Target, an Rhs protein from Pseudomonas savastanoi: MAREARAKELYGKRYGKENVLSERYLRNADGKIAKDPLTGEARRIDFVIKNSDGSGTAKEITSLTADKTGQLSKETRIREVGGTFVRDPKTKKLIEVRDVSTVVRAR

Starting binder, a nanobody: EVQLVESGGGLVQTGGSLRLSCTASGSISSIFFMGWYRQVPGTQYELVAGILSDGKIGYEDSVKGRFTISRDNAKNTLYLQMNSLKPEDTGMYYCAGLQSGSTKLSWGQGTQVTVSS

This is the structural model for those sequences.
């Protein structure tokens, strides 16, 4: 919680607040929330940074020691079957996320 | 990095059975996720069946009760037993794996499964 709040502040300063999307679910191209074909679970992305080309860059903020293998594996499975989008809550448009979340570890 | 080689595809009549094999370099027990994907050309890949390192297994709804995923750690081999095959099961079947700590799937070259009416 605290580290996510700090990350949001820092990303807002670095990329502009309007370009930082928080807590966005991966979605299919039709806009419906994507589900992991293995578990049936959805995947919420901590932050998506809007890039100048209209795509997004996903970040996962976590502790120094947390094991994120399961979440990233779920994210990878969702993406492989087309769940590569998030919705911008202001514009309502879908943004294609370039790749699986980069894990950022912080105290 | 894991390297994956599939075998066992072929032509079979409706109602028949096939067993697909996928041999991994190294121990498959060190791989966090392994699964079988299928594709009909011009369509998206589907995860047919998958297994996690902790033993959790999942199946696509249309194959539940007909397909069984399993692994043999002594042979570094993942299996897909496909029973009661239907024409809609026709497609290229790929073994895919994800090593712990990786975000990129490793893919086999694929094996064709064709189910005739």
């Amino acid at each position: 919680m605290a580290r996510e709040a700090r990350a949001k502040e820092l990303y807002g300063k670095r990329y502009g607040k309007e370009n930082v999307l928080s807590e966005r679910y991966l979605r299919n191209a039709d806009g419906k929330i994507a589900k992991d074909p293995l578990t049936g679970e959805a995947r919420r992305i901590d932050f998506v940074i809007k890039n100048s080309d209209g795509s997004g860059t996903a970040k996962e903020i976590t502790s120094l020691t947390a094991d994120k293998t399961g979440q990233l594996s779920k994210e990878t499975r969702i993406r492989e079957v087309g769940g590569t989008f998030v919705r911008d809550p202001k514009t309502k448009k879908l943004i294609e996320v370039r790749d699986v979340s980069t894990v950022v570890r912080a105290r | 990095e894991v390297q994956l080689v599939e075998s066992g595809g072929g032509l079979v009549q409706t109602g028949g059975s096939l067993r697909l094999s996928c041999t991994a370099s190294g121990s498959i027990s060190s791989i966090f996720f392994m699964g079988w994907y299928r594709q009909v050309p011009g369509t998206q890949y589907e995860l047919v069946a998958g297994i996690l390192s902790d033993g959790k297994i999942g199946y696509e709804d249309s194959v539940k009760g007909r397909f069984t995923i399993s692994r043999d750690n002594a042979k570094n081999t993942l299996y897909l037993q496909m029973n009661s095959l239907k024409p809609e099961d026709t497609g290229m079947y790929y073994c895919a794996g994800l090593q712990s700590g990786s975000t990129k799937l490793s893919w086999g070259q694929g094996t064709q499964v064709t189910v005739s009416s």

The site combines a helical stretch of the target, from T69 to V81, with loops that carry P37, L38, T39 and V100. The nanobody meets it with all three binding loops (CDR1, CDR2 and CDR3) and the framework residues L47 and W107. Numbering is sequential along each chain, and every substitution is in the binder. None of these binders was made or assayed, so all structures and binding effects are predictions.

## Design 1

Q: What does L98F, in CDR3, do to the starting binder?

A: Predicted affinity is much lower. L98 rests against S73 and T76 on the target helix, but with phenylalanine the binder has no reliable placement. The rigid ring may be hard to accommodate in this sequence. The starting binder remains the best design so far.

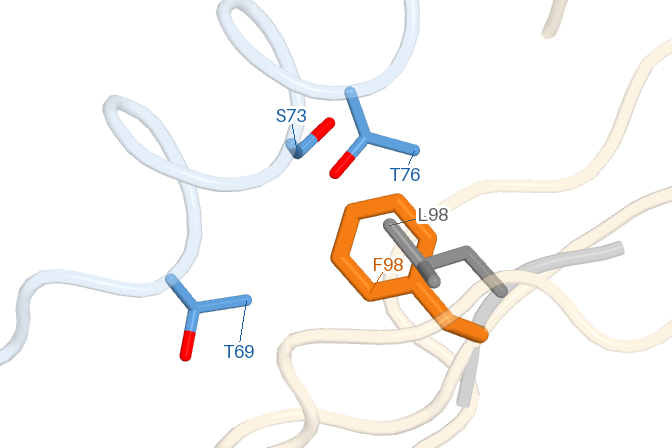
L98F near target T69, S73 and T76, with the old side chain in gray, the new one in orange and target residues in blue. These views use one predicted model apiece and draw its polar contacts as dashes; the text goes by what most predictions agree on, which may be fewer bonds.

## Design 2

Q: How does the starting binder respond to K56L+G58W+L105H?

A: The set is expected to hurt badly and is dropped. Originally, K56 lies against target T39, G58 grazes target L38, and L105 contacts target T76 and E80. The variant has no convincing bound arrangement. Tryptophan could crowd the target loop, or histidine could be a poor stand-in for nonpolar leucine, but the effects cannot be separated.

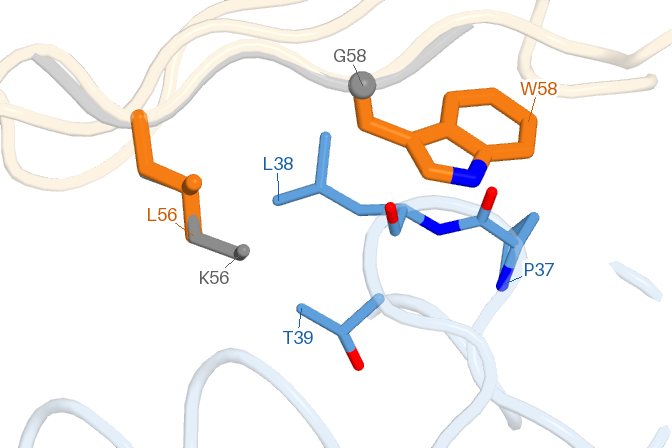
G58W and K56L near target P37, L38 and T39, laid onto the earlier design's pose.

## Design 3

Q: What follows from F33Y+G50F+G101N?

A: Predicted affinity falls far below that of the starting binder, which stays. F33 contacts target L38 and R77, while G50 and G101 only brush target L38 and T69, respectively. With a hydroxyl on the ring and side chains on both glycines, the pose becomes uncertain. Crowding is one possible cause.

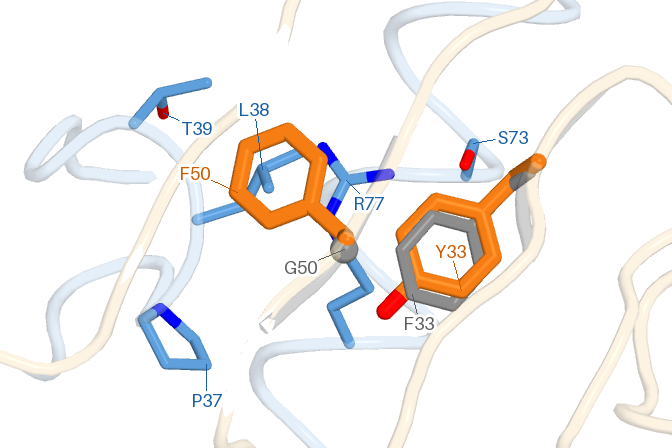
F33Y and G50F near target L38, S73 and R77, laid onto the earlier design's pose.

## Design 4

Q: How does L98Y fare on its own?

A: It is expected to hurt greatly and is not kept. Leucine's packing against target S73 and T76 gives way to an unresolved interface. Together with design 1, this suggests that the starting sequence takes poorly to an aromatic ring here, with or without a hydroxyl.

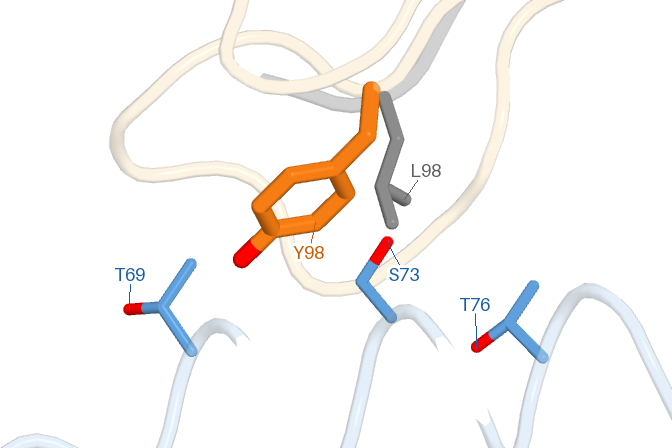
L98Y near target T69, S73 and T76, laid onto the earlier design's pose.

## Design 5

Q: What is the effect of I51L+L52A+K56L, all in CDR2?

A: Predicted affinity is far lower, so the starting binder stands. I51 is at the fringe of target L38, L52 presses against it, and K56 meets target T39. The variant cannot be placed with confidence. Alanine removes much of the nonpolar surface facing target L38, a plausible cost, though the other substitutions may contribute.

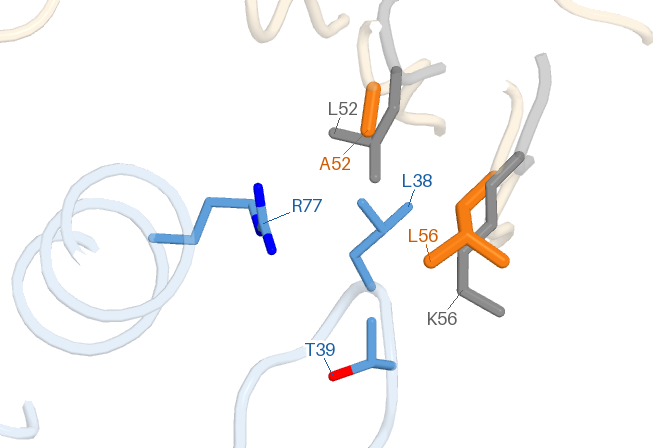
L52A and K56L near target L38, T39 and R77.

## Design 6

Q: What happens with F32Y, in CDR1?

A: Predicted affinity is higher, and this becomes the best design so far. Tyrosine lies against target T69, G70 and S73, just as phenylalanine does. A flat ring suits a helix surface where glycine leaves room, and the added hydroxyl may be comfortable near polar threonine and serine. No new hydrogen bond to the target appears, so the contacts alone do not explain the gain.

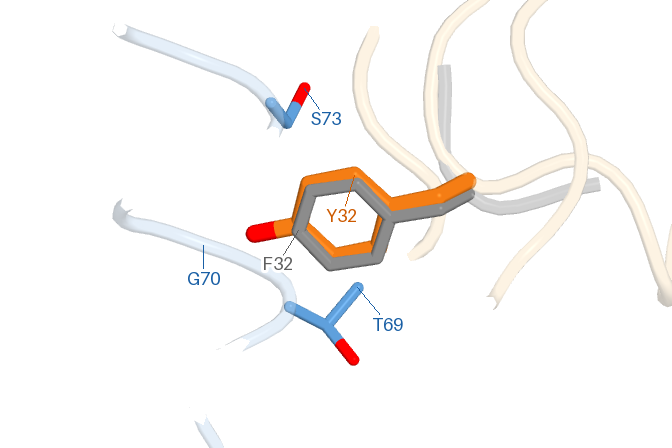
F32Y beside target T69, G70 and S73.

## Design 7

Q: With Y32 in place, what does I57V+L98F+S102R do?

A: The combination is expected to help, and all three substitutions enter the best design so far. F98 keeps leucine's contacts with target S73 and T76 and also reaches target T69 and L72. V57, like isoleucine, only skims target L38, and neither serine nor arginine at 102 holds a steady contact.

Broader coverage of the helix is a likely reason, although no substitution is isolated. L98F alone is strongly unfavorable in design 1, so its effect appears to depend on the surrounding sequence, perhaps on Y32, which also touches target T69 and S73.

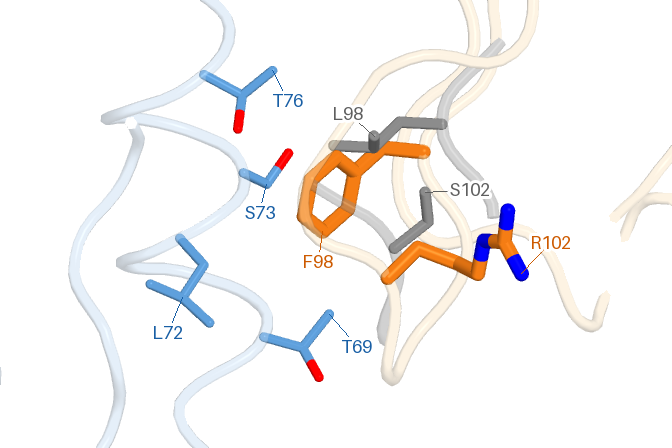
L98F and S102R, with target T69, L72, S73 and T76.

## Design 8

Q: How does F33E, in CDR1, compare with design 7?

A: Its predicted affinity is much lower, and F33 stays. The ring sits against target L38 and R77, whereas glutamate leaves no dependable pose. A negative charge might seem a good partner for arginine, but it probably cannot replace a broad nonpolar surface next to leucine.

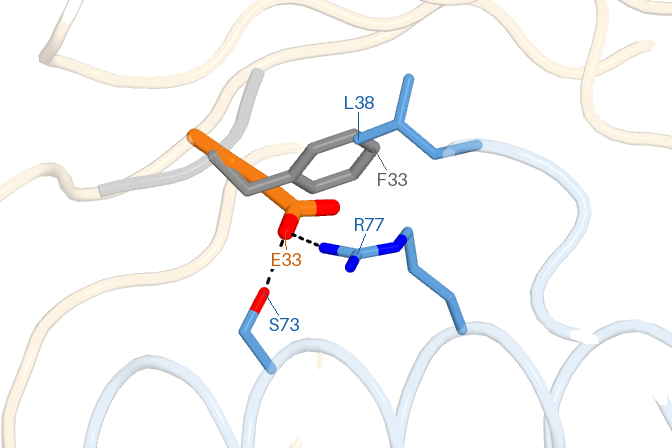
F33E near target L38, S73 and R77.

## Design 9

Q: What comes of Y32F+V57L+F98P?

A: These substitutions are expected to hurt severely, leaving design 7 in place. There, Y32 and F98 together cover the target helix from T69 to T76, and V57 is peripheral to target L38. The variant has no clear binding position. Proline removes a large ring and constrains the CDR3 backbone, which could add to the cost of undoing F32Y.

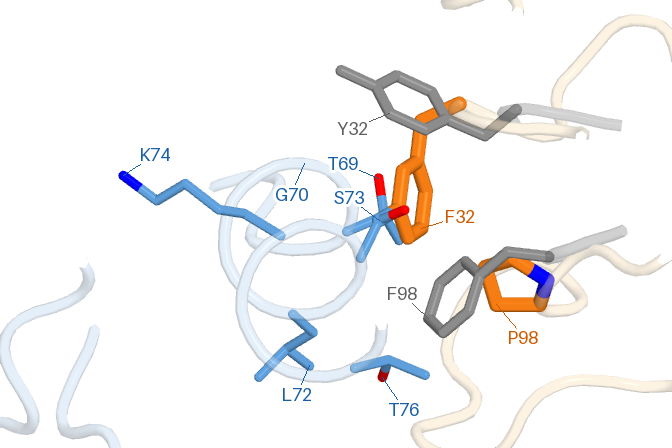
Y32F and F98P near target T69, G70, L72, S73 and T76.

## Design 10

Q: How does design 7 take G50E+T103I+L105Y?

A: Predicted affinity is sharply lower, and none is retained. Beforehand, G50 is just within reach of target L38, and L105 contacts target T76 and E80. T103 touches target V100 and makes a backbone hydrogen bond to target T76. Afterward, the pose is unreliable. A charge near target L38 or extra bulk in CDR3 could be responsible.

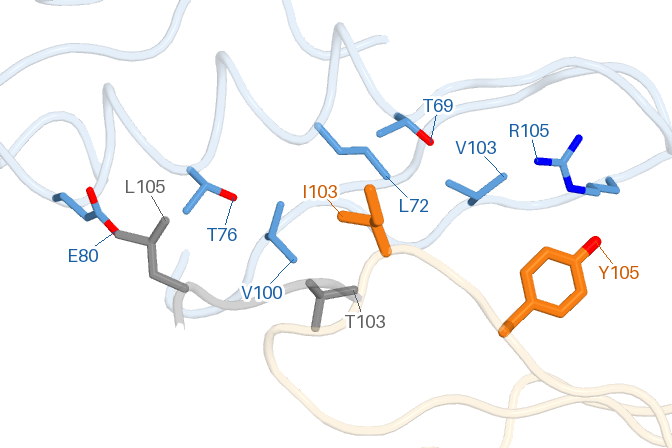
T103I and L105Y near target T76, E80 and V100.

## Design 11

Q: What is the result of G58N+F98V+T103D?

A: The trio is expected to hurt a great deal, so design 7 remains. In that design, G58 grazes target L38, F98 spans target T69, L72, S73 and T76, and T103 meets target T76 and V100. No trustworthy complex emerges for the variant. Valine is probably too short to match the ring's reach, and aspartate brings a charge toward nonpolar target V100.

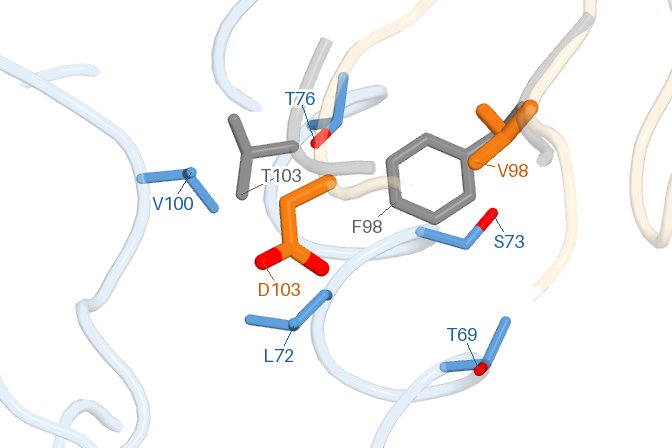
F98V and T103D near target L72, S73, T76 and V100, laid onto the earlier design's pose.

## Design 12

Q: What does F33H do by itself?

A: Predicted affinity ends up far lower than for design 7, and it is discarded. Phenylalanine's contacts with target L38 and R77 give way to an uncertain pose. Histidine is aromatic but smaller and more polar. Taken with F33E, this suggests that the position needs a large nonpolar face.

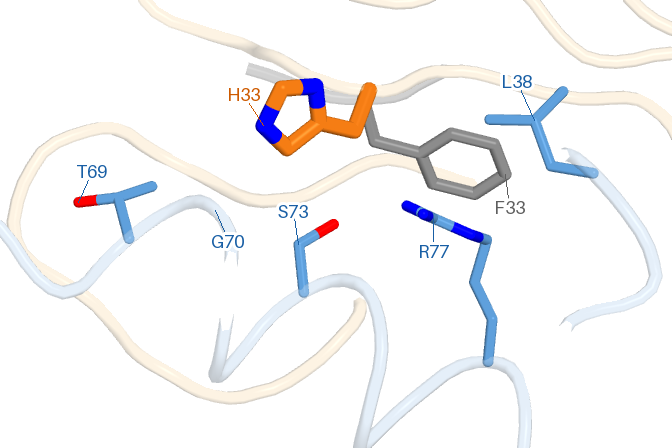
F33H near target L38, S73 and R77, laid onto the earlier design's pose.

## Design 13

Q: Where does S53N+V57I+K104H leave the binder?

A: With higher predicted affinity, making this the best design so far. K104 only brushes target T76, whereas H104 forms a hydrogen bond to target D99, whose carboxylate is a natural acceptor for a histidine NH. Position 53 has no steady contact before or after, and the restored I57 stays at the edge of target L38. Meanwhile, K56 regains its packing against target T39. Either added contact could contribute to the gain.

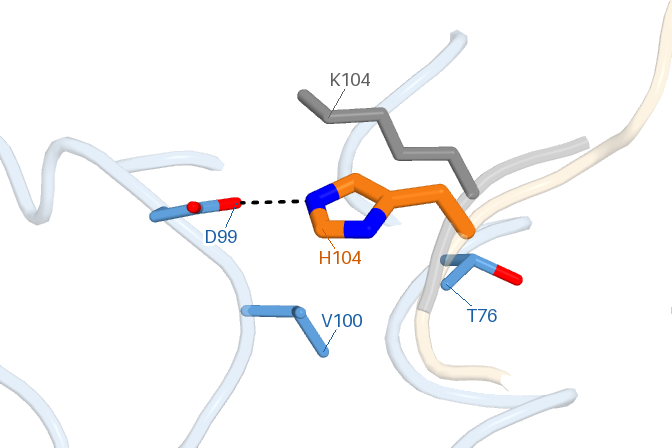
K104H with target T76, D99 and V100.

## Design 14

Q: How does Y32F+G58S+F98L compare with design 13?

A: It is expected to hurt heavily and is set aside. Y32 and F98, which cover the target helix, revert to their starting residues, and G58 gains a side chain near target L38. The binder's placement becomes doubtful. Since F32 and L98 coexist in the starting complex, G58S or the substitutions already carried forward probably play a part.

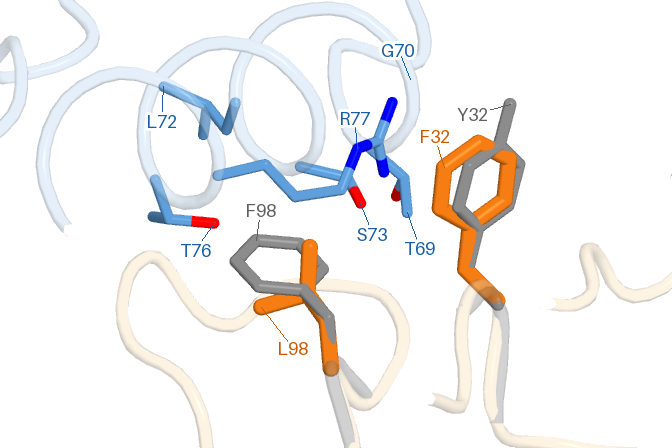
F98L and Y32F near target T69, G70, L72, S73 and T76, laid onto the earlier design's pose.

## Design 15

Q: What does I57V+F98L+T103A change?

A: Predicted affinity is lower, and design 13 holds. L98 keeps target S73 and T76 but loses T69 and L72. V57 still skims target L38, while K56 loses target T39.

A103 keeps the contact with target V100 and makes a backbone hydrogen bond to target T76, which T103 no longer makes in design 13. That bond evidently needs no threonine side chain, and the lost packing seems to outweigh it.

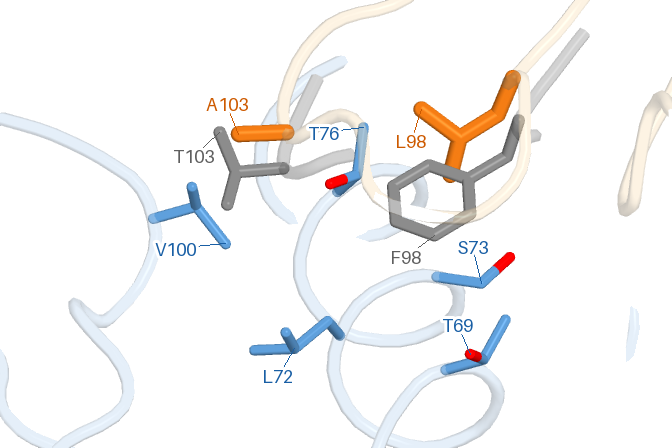
F98L and T103A with target T69, L72, S73, T76 and V100.

## Design 16

Q: What is the outcome of Y32F+G58Q+L105H?

A: Predicted affinity drops steeply, so all three are left out. In design 13, Y32 lies on target T69, G70 and S73, G58 borders target L38, and L105 meets target T76 and E80. The variant has no well-defined pose. Each position also changes in other unfavorable combinations, so no single cause stands out.

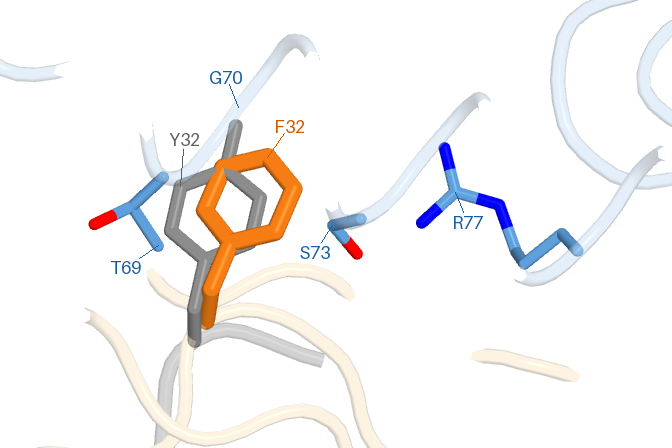
Y32F near target T69, G70 and S73, laid onto the earlier design's pose.

## Design 17

Q: How does L52G, in CDR2, affect design 13?

A: It is expected to hurt considerably, and L52 is kept. Leucine nestles against target L38, but with glycine the binder cannot be positioned reliably. Losing that hydrophobic contact, perhaps along with some loop rigidity, is the likely reason, and it fits the result of the combination containing L52A.

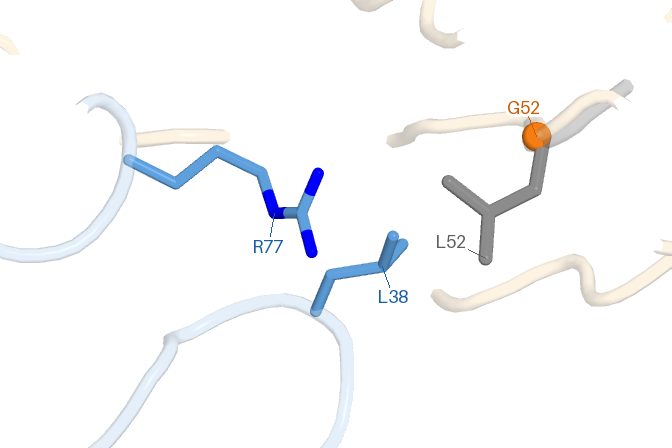
L52G near target L38 and R77, laid onto the earlier design's pose.

## Design 18

Q: What does G58D+G101N+L105G bring?

A: Much lower predicted affinity, so design 13 stays. Before the change, G58 and G101 lightly touch target L38 and T69, respectively, and L105 lies against target T76 and E80. The variant yields no credible pose. It removes a packing side chain and puts a charge near a target leucine, either of which may be costly.

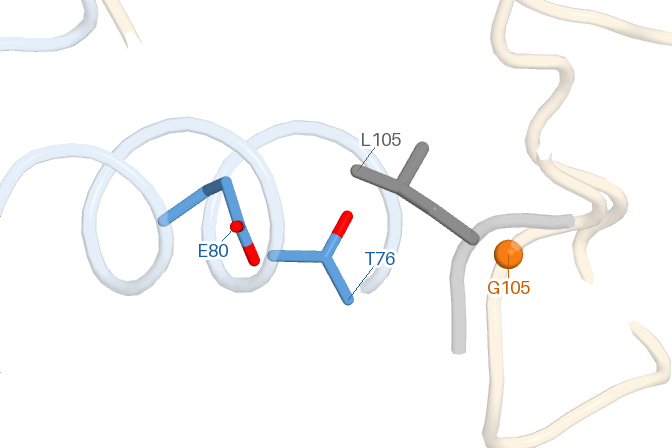
L105G near target T76 and E80, laid onto the earlier design's pose.

## What this target wants

The best design overall is design 13, which differs from the start by F32Y+S53N+L98F+S102R+K104H. Its predicted affinity is much higher than the starting binder's, and its interface is modelled with confidence.

Its sequence: EVQLVESGGGLVQTGGSLRLSCTASGSISSIYFMGWYRQVPGTQYELVAGILNDGKIGYEDSVKGRFTISRDNAKNTLYLQMNSLKPEDTGMYYCAGFQSGRTHLSWGQGTQVTVSS

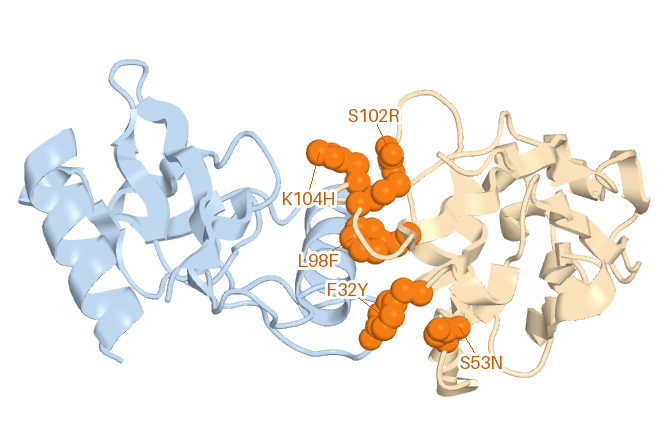
The whole final complex, with the target in pale blue, the binder in pale orange and side chains that differ from the start as orange spheres.

Along the target helix, the predictions favor aromatic rings: Y32 against T69, G70 and S73, and F98 against T69, L72, S73 and T76. Y32 is favorable by itself, while F98 appears only in improved designs that also carry Y32 and R102. Farther along, binder L105 meets target T76 and E80, framework Y37 and W107 also contact target E80, and framework Q44 touches target V81.

Around target L38, they favor sizable nonpolar side chains at binder F33 and L52, with L47 also covering target P37 and K56 reaching target T39. At the other target loop, they favor a small residue such as T103 against target V100 and a hydrogen bond from H104 to target D99. Binder N53 and R102 have no steady contact, and their individual value is unknown.

The clearest things to avoid are a charged or polar replacement for F33, removal of the L52 side chain, and an aromatic ring at 98 in the otherwise unchanged starting sequence. The predictions also favor keeping L105 and the glycines at 50, 58 and 101, though that evidence comes only from combined substitutions.